# A nanobody against a Propionibacteriaceae heavy metal transport/detoxification protein

The starting design was a nanobody (VHH) with this sequence: QVQLVESGGGLVQAGGSLRLSCAASGFTSSTLNEGWYRQAPGKEREFVAAIRWKGGRTYYADSVKGRFTISRDNAKNTVYLQMNSLKPEDTAVYYCAVQEFSSYDYHLTYYYWGQGTQVTVSS

Its target was a heavy metal transport/detoxification protein from Propionibacteriaceae, or possibly one domain of it: MKSKYVVTGMTCGHCVNHVTEEVSALPGVRKVKVKLDDGSMAITSAEPIDFDAIKAAVTEAGEDYQVQPA

Here is the predicted structure of the unmutated complex.
Amino acid sequence: MKSKYVVTGMTCGHCVNHVTEEVSALPGVRKVKVKLDDGSMAITSAEPIDFDAIKAAVTEAGEDYQVQPA
Amino acid sequence: QVQLVESGGGLVQAGGSLRLSCAASGFTSSTLNEGWYRQAPGKEREFVAAIRWKGGRTYYADSVKGRFTISRDNAKNTVYLQMNSLKPEDTAVYYCAVQEFSSYDYHLTYYYWGQGTQVTVSS
């Protein structure tokens, strides 16, 4: 299953790595791709992941970051 | 290389408690979380609980929230699953698992699994 989001507030590759790490740690996640230039985030997972869990993971990576469904 | 050894399974009456242990070694900077999954006969393996390696945030399946608690003892490199208020539905083989980033593709994750420990809850 693949789901798409937009993450705002990231300004460097280091920021992308933090978001990738925290979202990848959510149970059931198999793949995460985050792009700095447009803020897109694609998640591949076994089951649908609750958006509140995704928000919490992104906030853990940086409290200034925000995420919305694409 | 991550190595995992589970213990603590057994037979218990409904309403009882068990504590599972997972002794782990070989962690790397790529380690994301440690956790527990279970598989009942004829069913697919399902998520039970996990603890984030960095920072210790915990995750639980809805079916076990309020009954199971995951914790880690860093001095012993051991993750525990305290299972309370056990039900016959909790009967399964419980697997310790570690999730890490792939060494080949940073965008992918891999799981390392233990051998499993049987938990049987009788009515």

Nothing was measured in the lab: all structures and outcomes were computed predictions. Numbering is sequential along each chain and follows no antibody scheme.

The nanobody sat across a target helix, the loop after it and the next strand. On the helix, binder R52 formed salt bridges with target E21 and E22, while binder L32 and F101 packed nearby and binder N33 hydrogen-bonded to the backbone of target A25. At the loop, binder F47 and Y59 rested against target P27, and binder Q99 and Y111 made hydrogen bonds to the target's backbone. Along the strand, binder H107 and T109 paired backbone to backbone with target V32 and R30.

## The strand edge and the helix face

L108Y was predicted to bind on par with the starting design and was not kept. In CDR3, leucine had packed against target K31, and tyrosine did the same while adding a hydrogen bond to it. Such a bond may gain little when water can satisfy both partners.

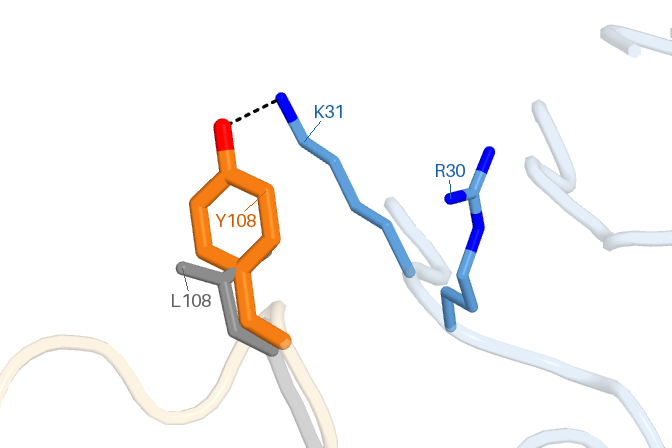
L108Y beside target R30 and K31, with the old side chain gray, the new one orange and target residues blue. In every panel, a dashed line is a polar contact in that particular model; the text follows the consensus of the predictions, so the two can differ.

N33Y+R52Y+H107L moved predicted binding downward. The mutant could not be placed reliably, so its contacts were unknown. It replaced the side chains that had bonded to the backbone of target A25, paired with target E21 and E22, and lain against target K31 and K33. Any of these changes could have been responsible.

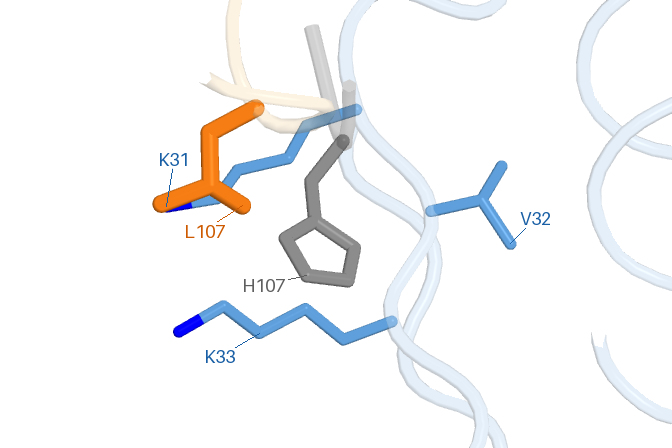
H107L laid onto the earlier design's pose, with target K31, V32 and K33.

F101Y was predicted to bind much like the starting design, which remained the best design so far. Either ring at this CDR3 position lay against target E21 and S24, and the added hydroxyl found no partner. Binder A50 gained contact with target P27, to no evident benefit.

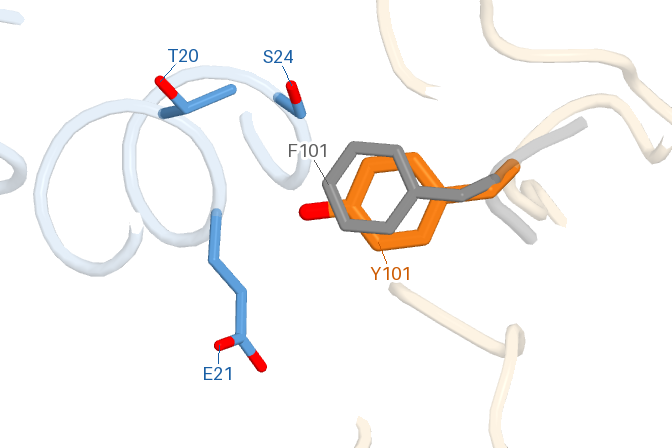
F101Y with target T20, E21 and S24.

N33Y+T109M was modelled as a looser binder. N33 in CDR1 and T109 in CDR3 had hydrogen-bonded to the backbone of target A25 and V29, respectively. Larger side chains may not have fitted so near the target's main chain, but there was no dependable pose to check this against.

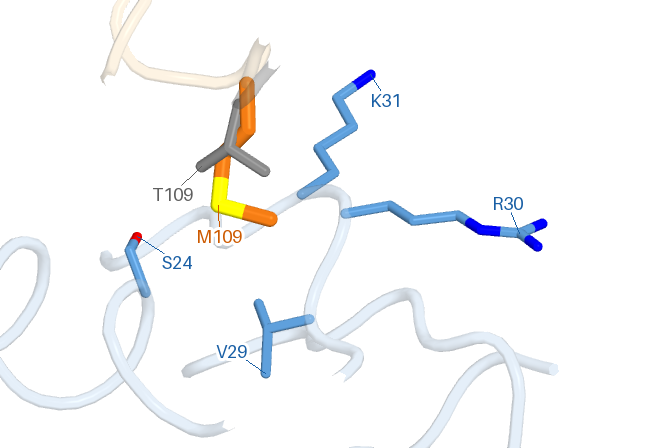
T109M overlaid on the earlier pose, near target S24, V29, R30 and K31.

## The helix and its exit into the loop

With A50Y+Q99Y, predicted binding fell. Binder A50 in CDR2 had only grazed target P27, whereas binder Q99 in CDR3 had bonded to the backbone of target S24 and V29. The mutant's placement was uncertain, though crowding by one or both rings was a plausible cause.

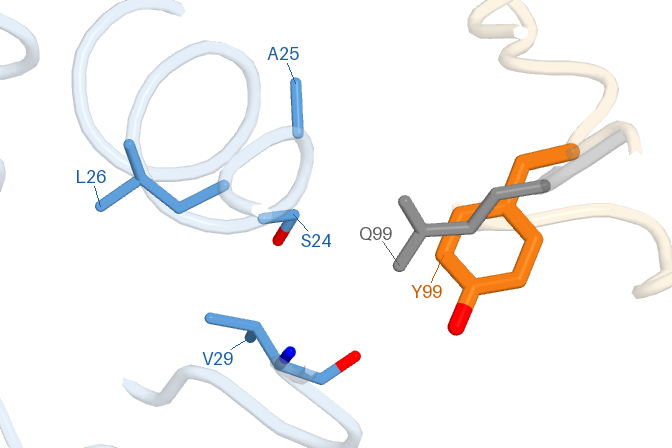
Q99Y laid onto the earlier pose, with target S24, A25, L26 and V29.

K54Y was predicted to bind more loosely. This CDR2 lysine had made only marginal contact with target E21, and the tyrosine mutant had no reliable pose. So slight an original contact did not explain the loss.

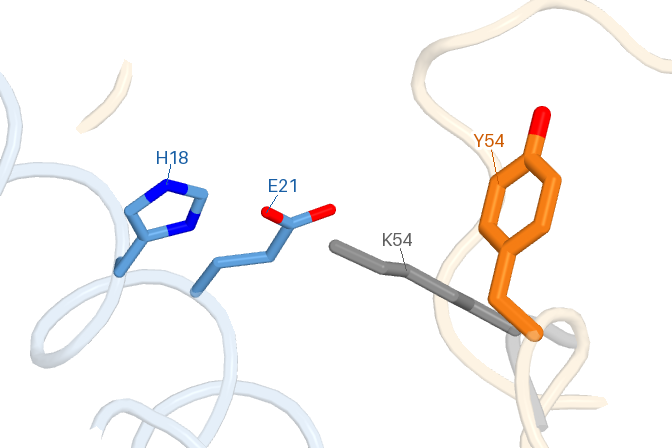
K54Y superimposed on the earlier pose, beside target H18 and E21.

Q99K was predicted to bind more tightly and became the best design so far. Lysine kept glutamine's hydrogen bonds to the backbone of target S24 and V29 and also reached that of target L26. The end of a helix exposes carbonyl oxygens, which probably suited a compact, positively charged tip. Elsewhere, binder L32 gained packing with target E21 and binder D105 a salt bridge with target K31, while binder Y111 lost its bond to target G28.

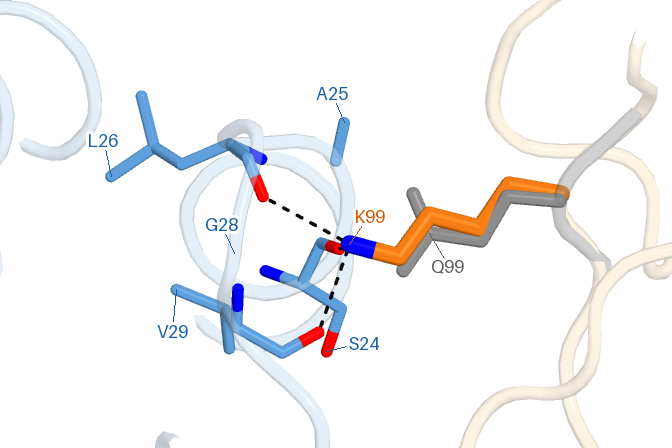
Q99K among target S24, A25, L26, G28 and V29.

N33T+R52I+Y59R, made on the Q99K design, sent predicted binding sharply downward. No trustworthy pose emerged. Besides altering the binder's contact with target A25, the changes removed the CDR2 arginine paired with target E21 and E22 and the ring covering target L26 and P27. Their separate costs could not be read from this mutant.

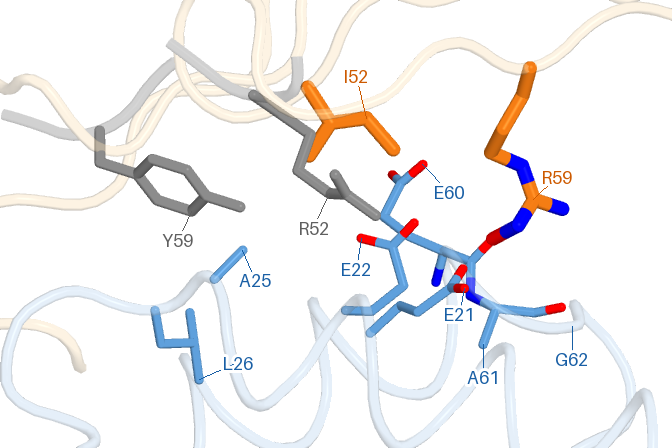
R52I+Y59R with target E21, E22, A25, L26 and E60.

## The CDR contacts across helix, loop and strand

Y59L+H107Y+L108I was predicted to hold the target more loosely than the best design so far. Binder L59 still reached target P27 but no longer L26. Binder Y107 kept the backbone pairing with target V32 but traded target K31 and K33 for T20, and binder I108 stayed on target K31. Binder R52 also lost its salt bridge to target E21, and binder E44 came near the like-charged target E47. Poorer packing and less favorable charges may both have contributed.

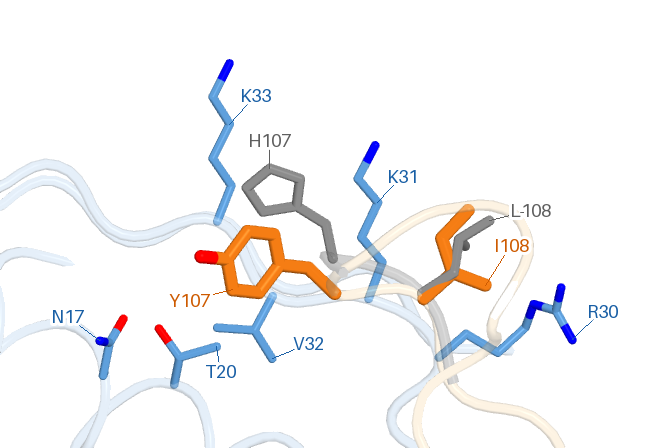
H107Y+L108I with target T20, R30, K31, V32 and K33.

R52S was modelled as a far looser binder. Arginine had lain across target A25 and formed salt bridges with target E21 and E22, whereas the serine mutant could not be positioned with confidence. Serine has neither the reach nor the charge, so this single change suggested that the arginine anchored CDR2 to the acidic helix face.

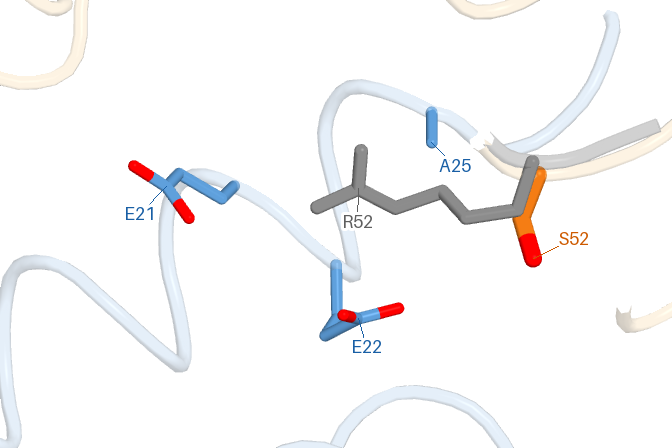
R52S laid onto the earlier pose, with target E21, E22 and A25.

L32N lowered predicted binding. The CDR1 leucine had packed against target E21, S24 and A25. Asparagine kept the latter contacts but met E21 through a hydrogen bond to its backbone, and binder Y59 gained contact with target A25. The new polar bond apparently did not repay the loss of leucine's nonpolar surface.

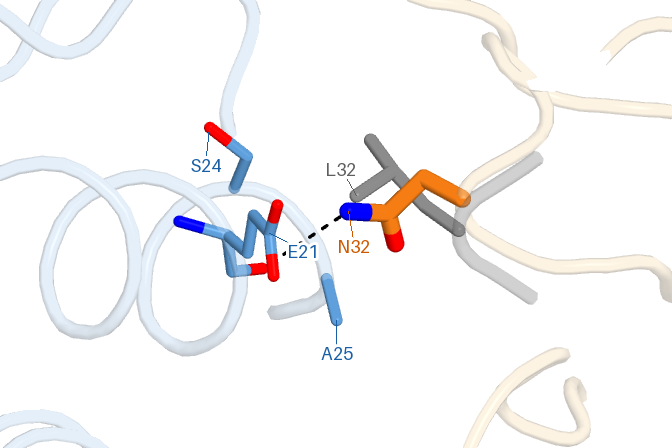
L32N against target E21, S24 and A25.

T109R+Y111F was predicted to bind far more loosely. Binder R109 retained the backbone pairing with target R30 and bonded to target S24, but lost threonine's side-chain bonds to the backbone of target V29 and R30. Binder Y111 had just brushed target G28, and phenylalanine made no lasting contact. Binder F101 also came away from target T20 and S24, suggesting a wider disturbance of CDR3.

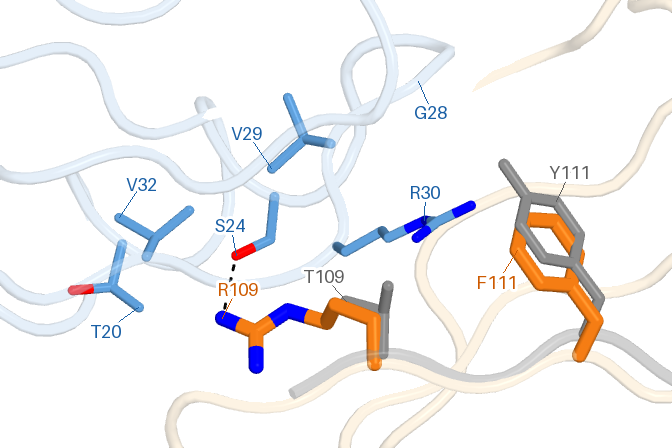
T109R+Y111F with target T20, S24, G28, V29, R30 and V32.

N33T+E100M+F101R was expected to bind more tightly, and these changes joined Q99K in the best design so far. Binder T33 packed against target A25 where asparagine had hydrogen-bonded, and binder position 100 had no stable contact before or after. Binder R101 kept phenylalanine's packing with target T20 and E21, gave up target S24 and bonded to target N17. The salt bridge from binder D105 to target K31 was lost. A more positive CDR3 may have suited the acidic helix, but no single change could be credited.

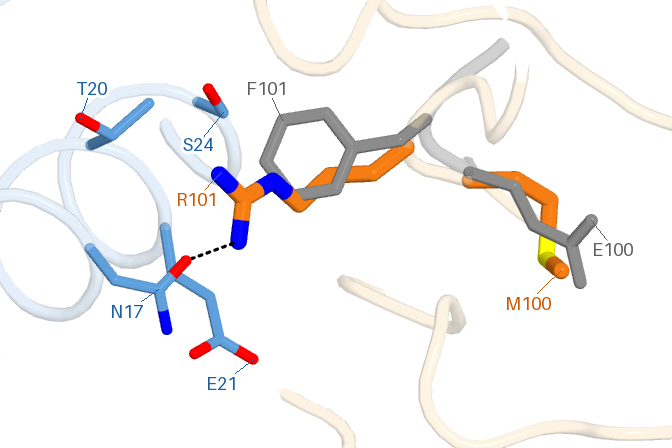
E100M+F101R with target N17, T20, E21 and S24.

Y59I turned predicted binding steeply downward from this new design. The CDR2 tyrosine had covered target L26 and P27, whereas isoleucine reached only P27, as leucine had earlier. A new contact between binder R57 and target E60 did not compensate. Aromatic rings stack well on proline, and a broad, flat one seemed to fit this loop better than a branched chain.

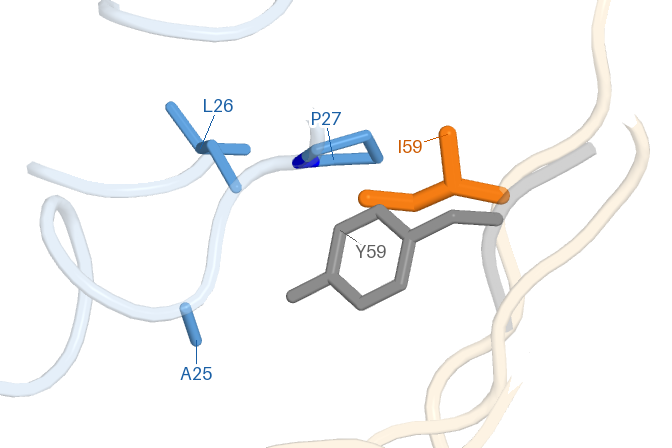
Y59I beside target A25, L26 and P27.

R101Y+T109E was expected to bind much more loosely. Binder Y101 lost arginine's bond to target N17 and only skimmed target T20 and S24. Binder E109 still touched target R30 but lost its hydrogen bonds to the target's backbone, and binder H107 lost its pairing with target V32 and its packing on either side. Glutamate cannot donate a hydrogen bond as threonine's hydroxyl does, which may have helped peel CDR3 off the strand.

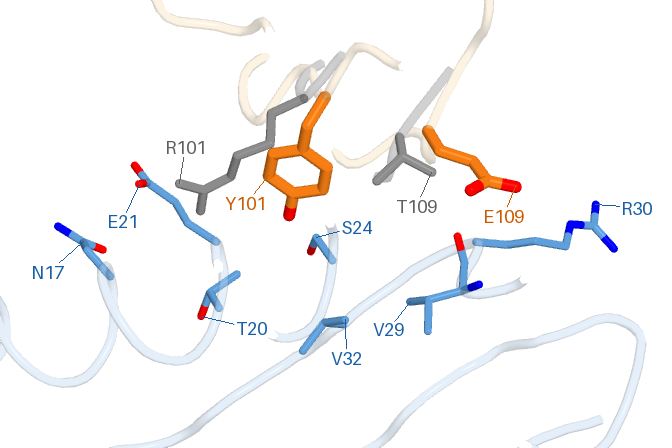
R101Y+T109E with target N17, T20, E21, S24, V29 and R30.

## The rim and the center of the interface

K54H+Y106K was computed to be on par with the best design so far and was not carried forward. Binder K54 had by then formed a salt bridge with target E21, and histidine made no consistent contact. Binder position 106 in CDR3 only grazed target T20 with either side chain. That salt bridge appeared dispensable, unless the added lysine offset its loss.

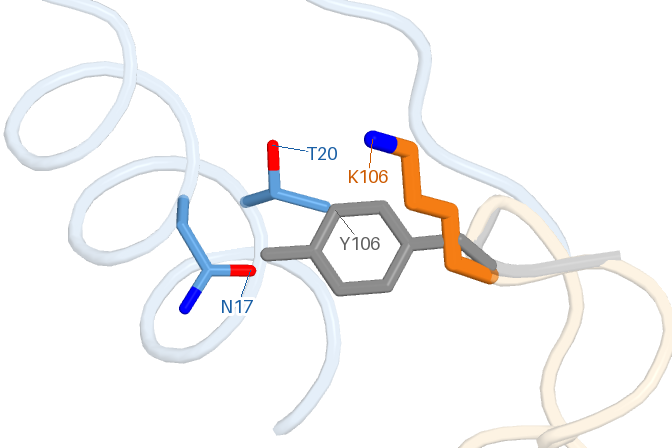
Y106K near target N17 and T20.

With L32E+Y59R+H107K, predicted binding dropped a long way. The mutant's pose was unresolved. Charged side chains replaced those that had packed against the target's helix, loop and strand, including an acid at a position next to target E21. Single changes at binder positions 32 and 59 had already been costly, so the part played by H107K remained unclear.

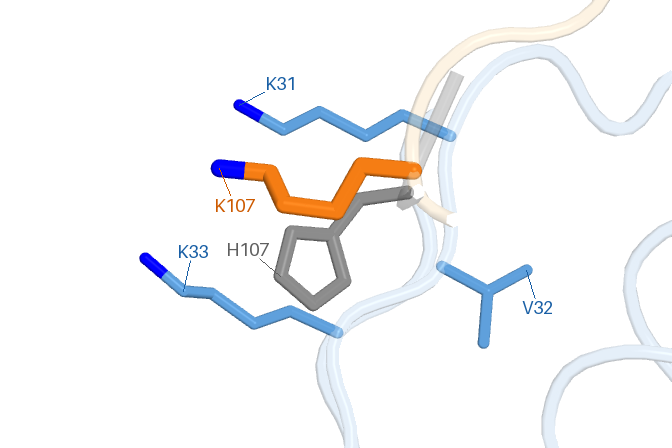
H107K overlaid on the earlier pose, with target K31, V32 and K33.

S29T+K99R was predicted to bind far more loosely. Binder position 29 in CDR1 stayed at the fringe of target E21. Binder R99 kept lysine's bonds to the backbone of target S24, L26 and V29, and added a bond and packing to target A25. The contacts therefore did not explain the result. Arginine's wider tip may have fitted less comfortably, though it was not tested alone.

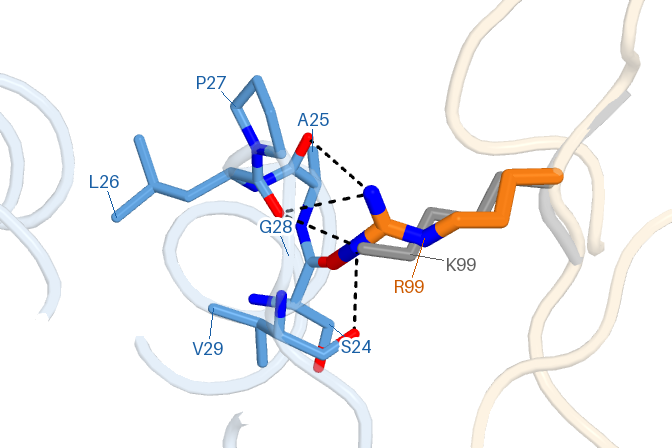
K99R among target residues S24 through V29.

Y110E+Y111M was modelled as a tighter binder and was kept. Neither CDR3 position held a steady contact with the target before or after. Elsewhere, binder R101 gained a salt bridge with target E21, and binder R57 came to rest against target A56. The benefit was presumably indirect, perhaps through a shift in CDR3 or in how the nanobody sat.

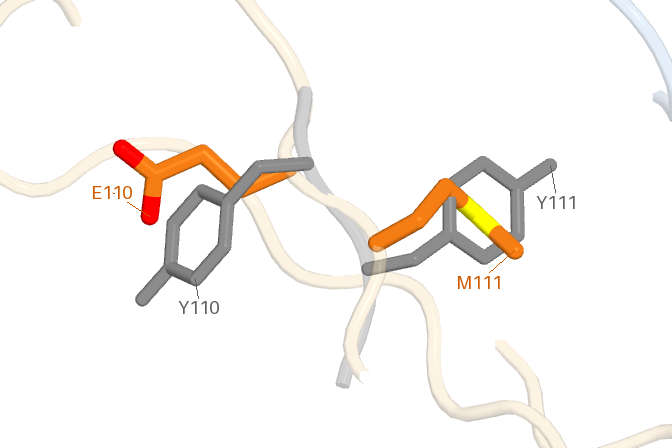
Y110E+Y111M, with no target residue close enough to be drawn.

## The whole interface

The best design overall carried N33T+Q99K+E100M+F101R+Y110E+Y111M. Its interface was modelled with confidence, and it was predicted to bind far better than the starting design.

Its sequence was: QVQLVESGGGLVQAGGSLRLSCAASGFTSSTLTEGWYRQAPGKEREFVAAIRWKGGRTYYADSVKGRFTISRDNAKNTVYLQMNSLKPEDTAVYYCAVKMRSSYDYHLTEMYWGQGTQVTVSS

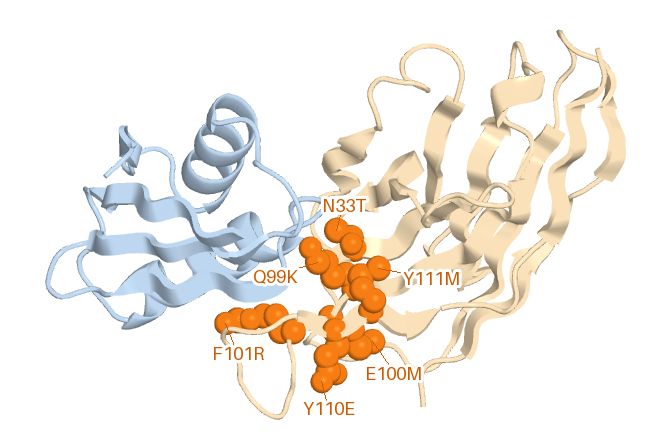
The final complex, with the target pale blue, the binder pale orange and side chains that differ from the start as orange spheres.

Against this target, the predictions favored a lysine at binder position 99, bonding to the backbone where the helix ends. This was the only gain traced to a single change. Facing the target's acidic E21 and E22, they favored a long, positive arginine at binder position 52, with a nonpolar leucine at 32 alongside. Binder R101 and T33 also appeared to suit the helix, although they arrived together with E100M. Over target L26 and P27, the preference was for an aromatic tyrosine at binder position 59. Along the strand, it was for keeping binder H107 and T109, with their backbone pairing and threonine's small hydrogen-bond donor.

The predictions argued against shortening binder R52, making L32 polar, exchanging Y59 for an aliphatic residue or putting tyrosine at 54. On evidence from combined changes only, they also disfavored tyrosine at binder position 33, tyrosine or arginine at 99, and long side chains at 109. An extra hydrogen bond was not enough by itself, and the favored designs kept the helix anchor, the loop packing and the strand pairing together.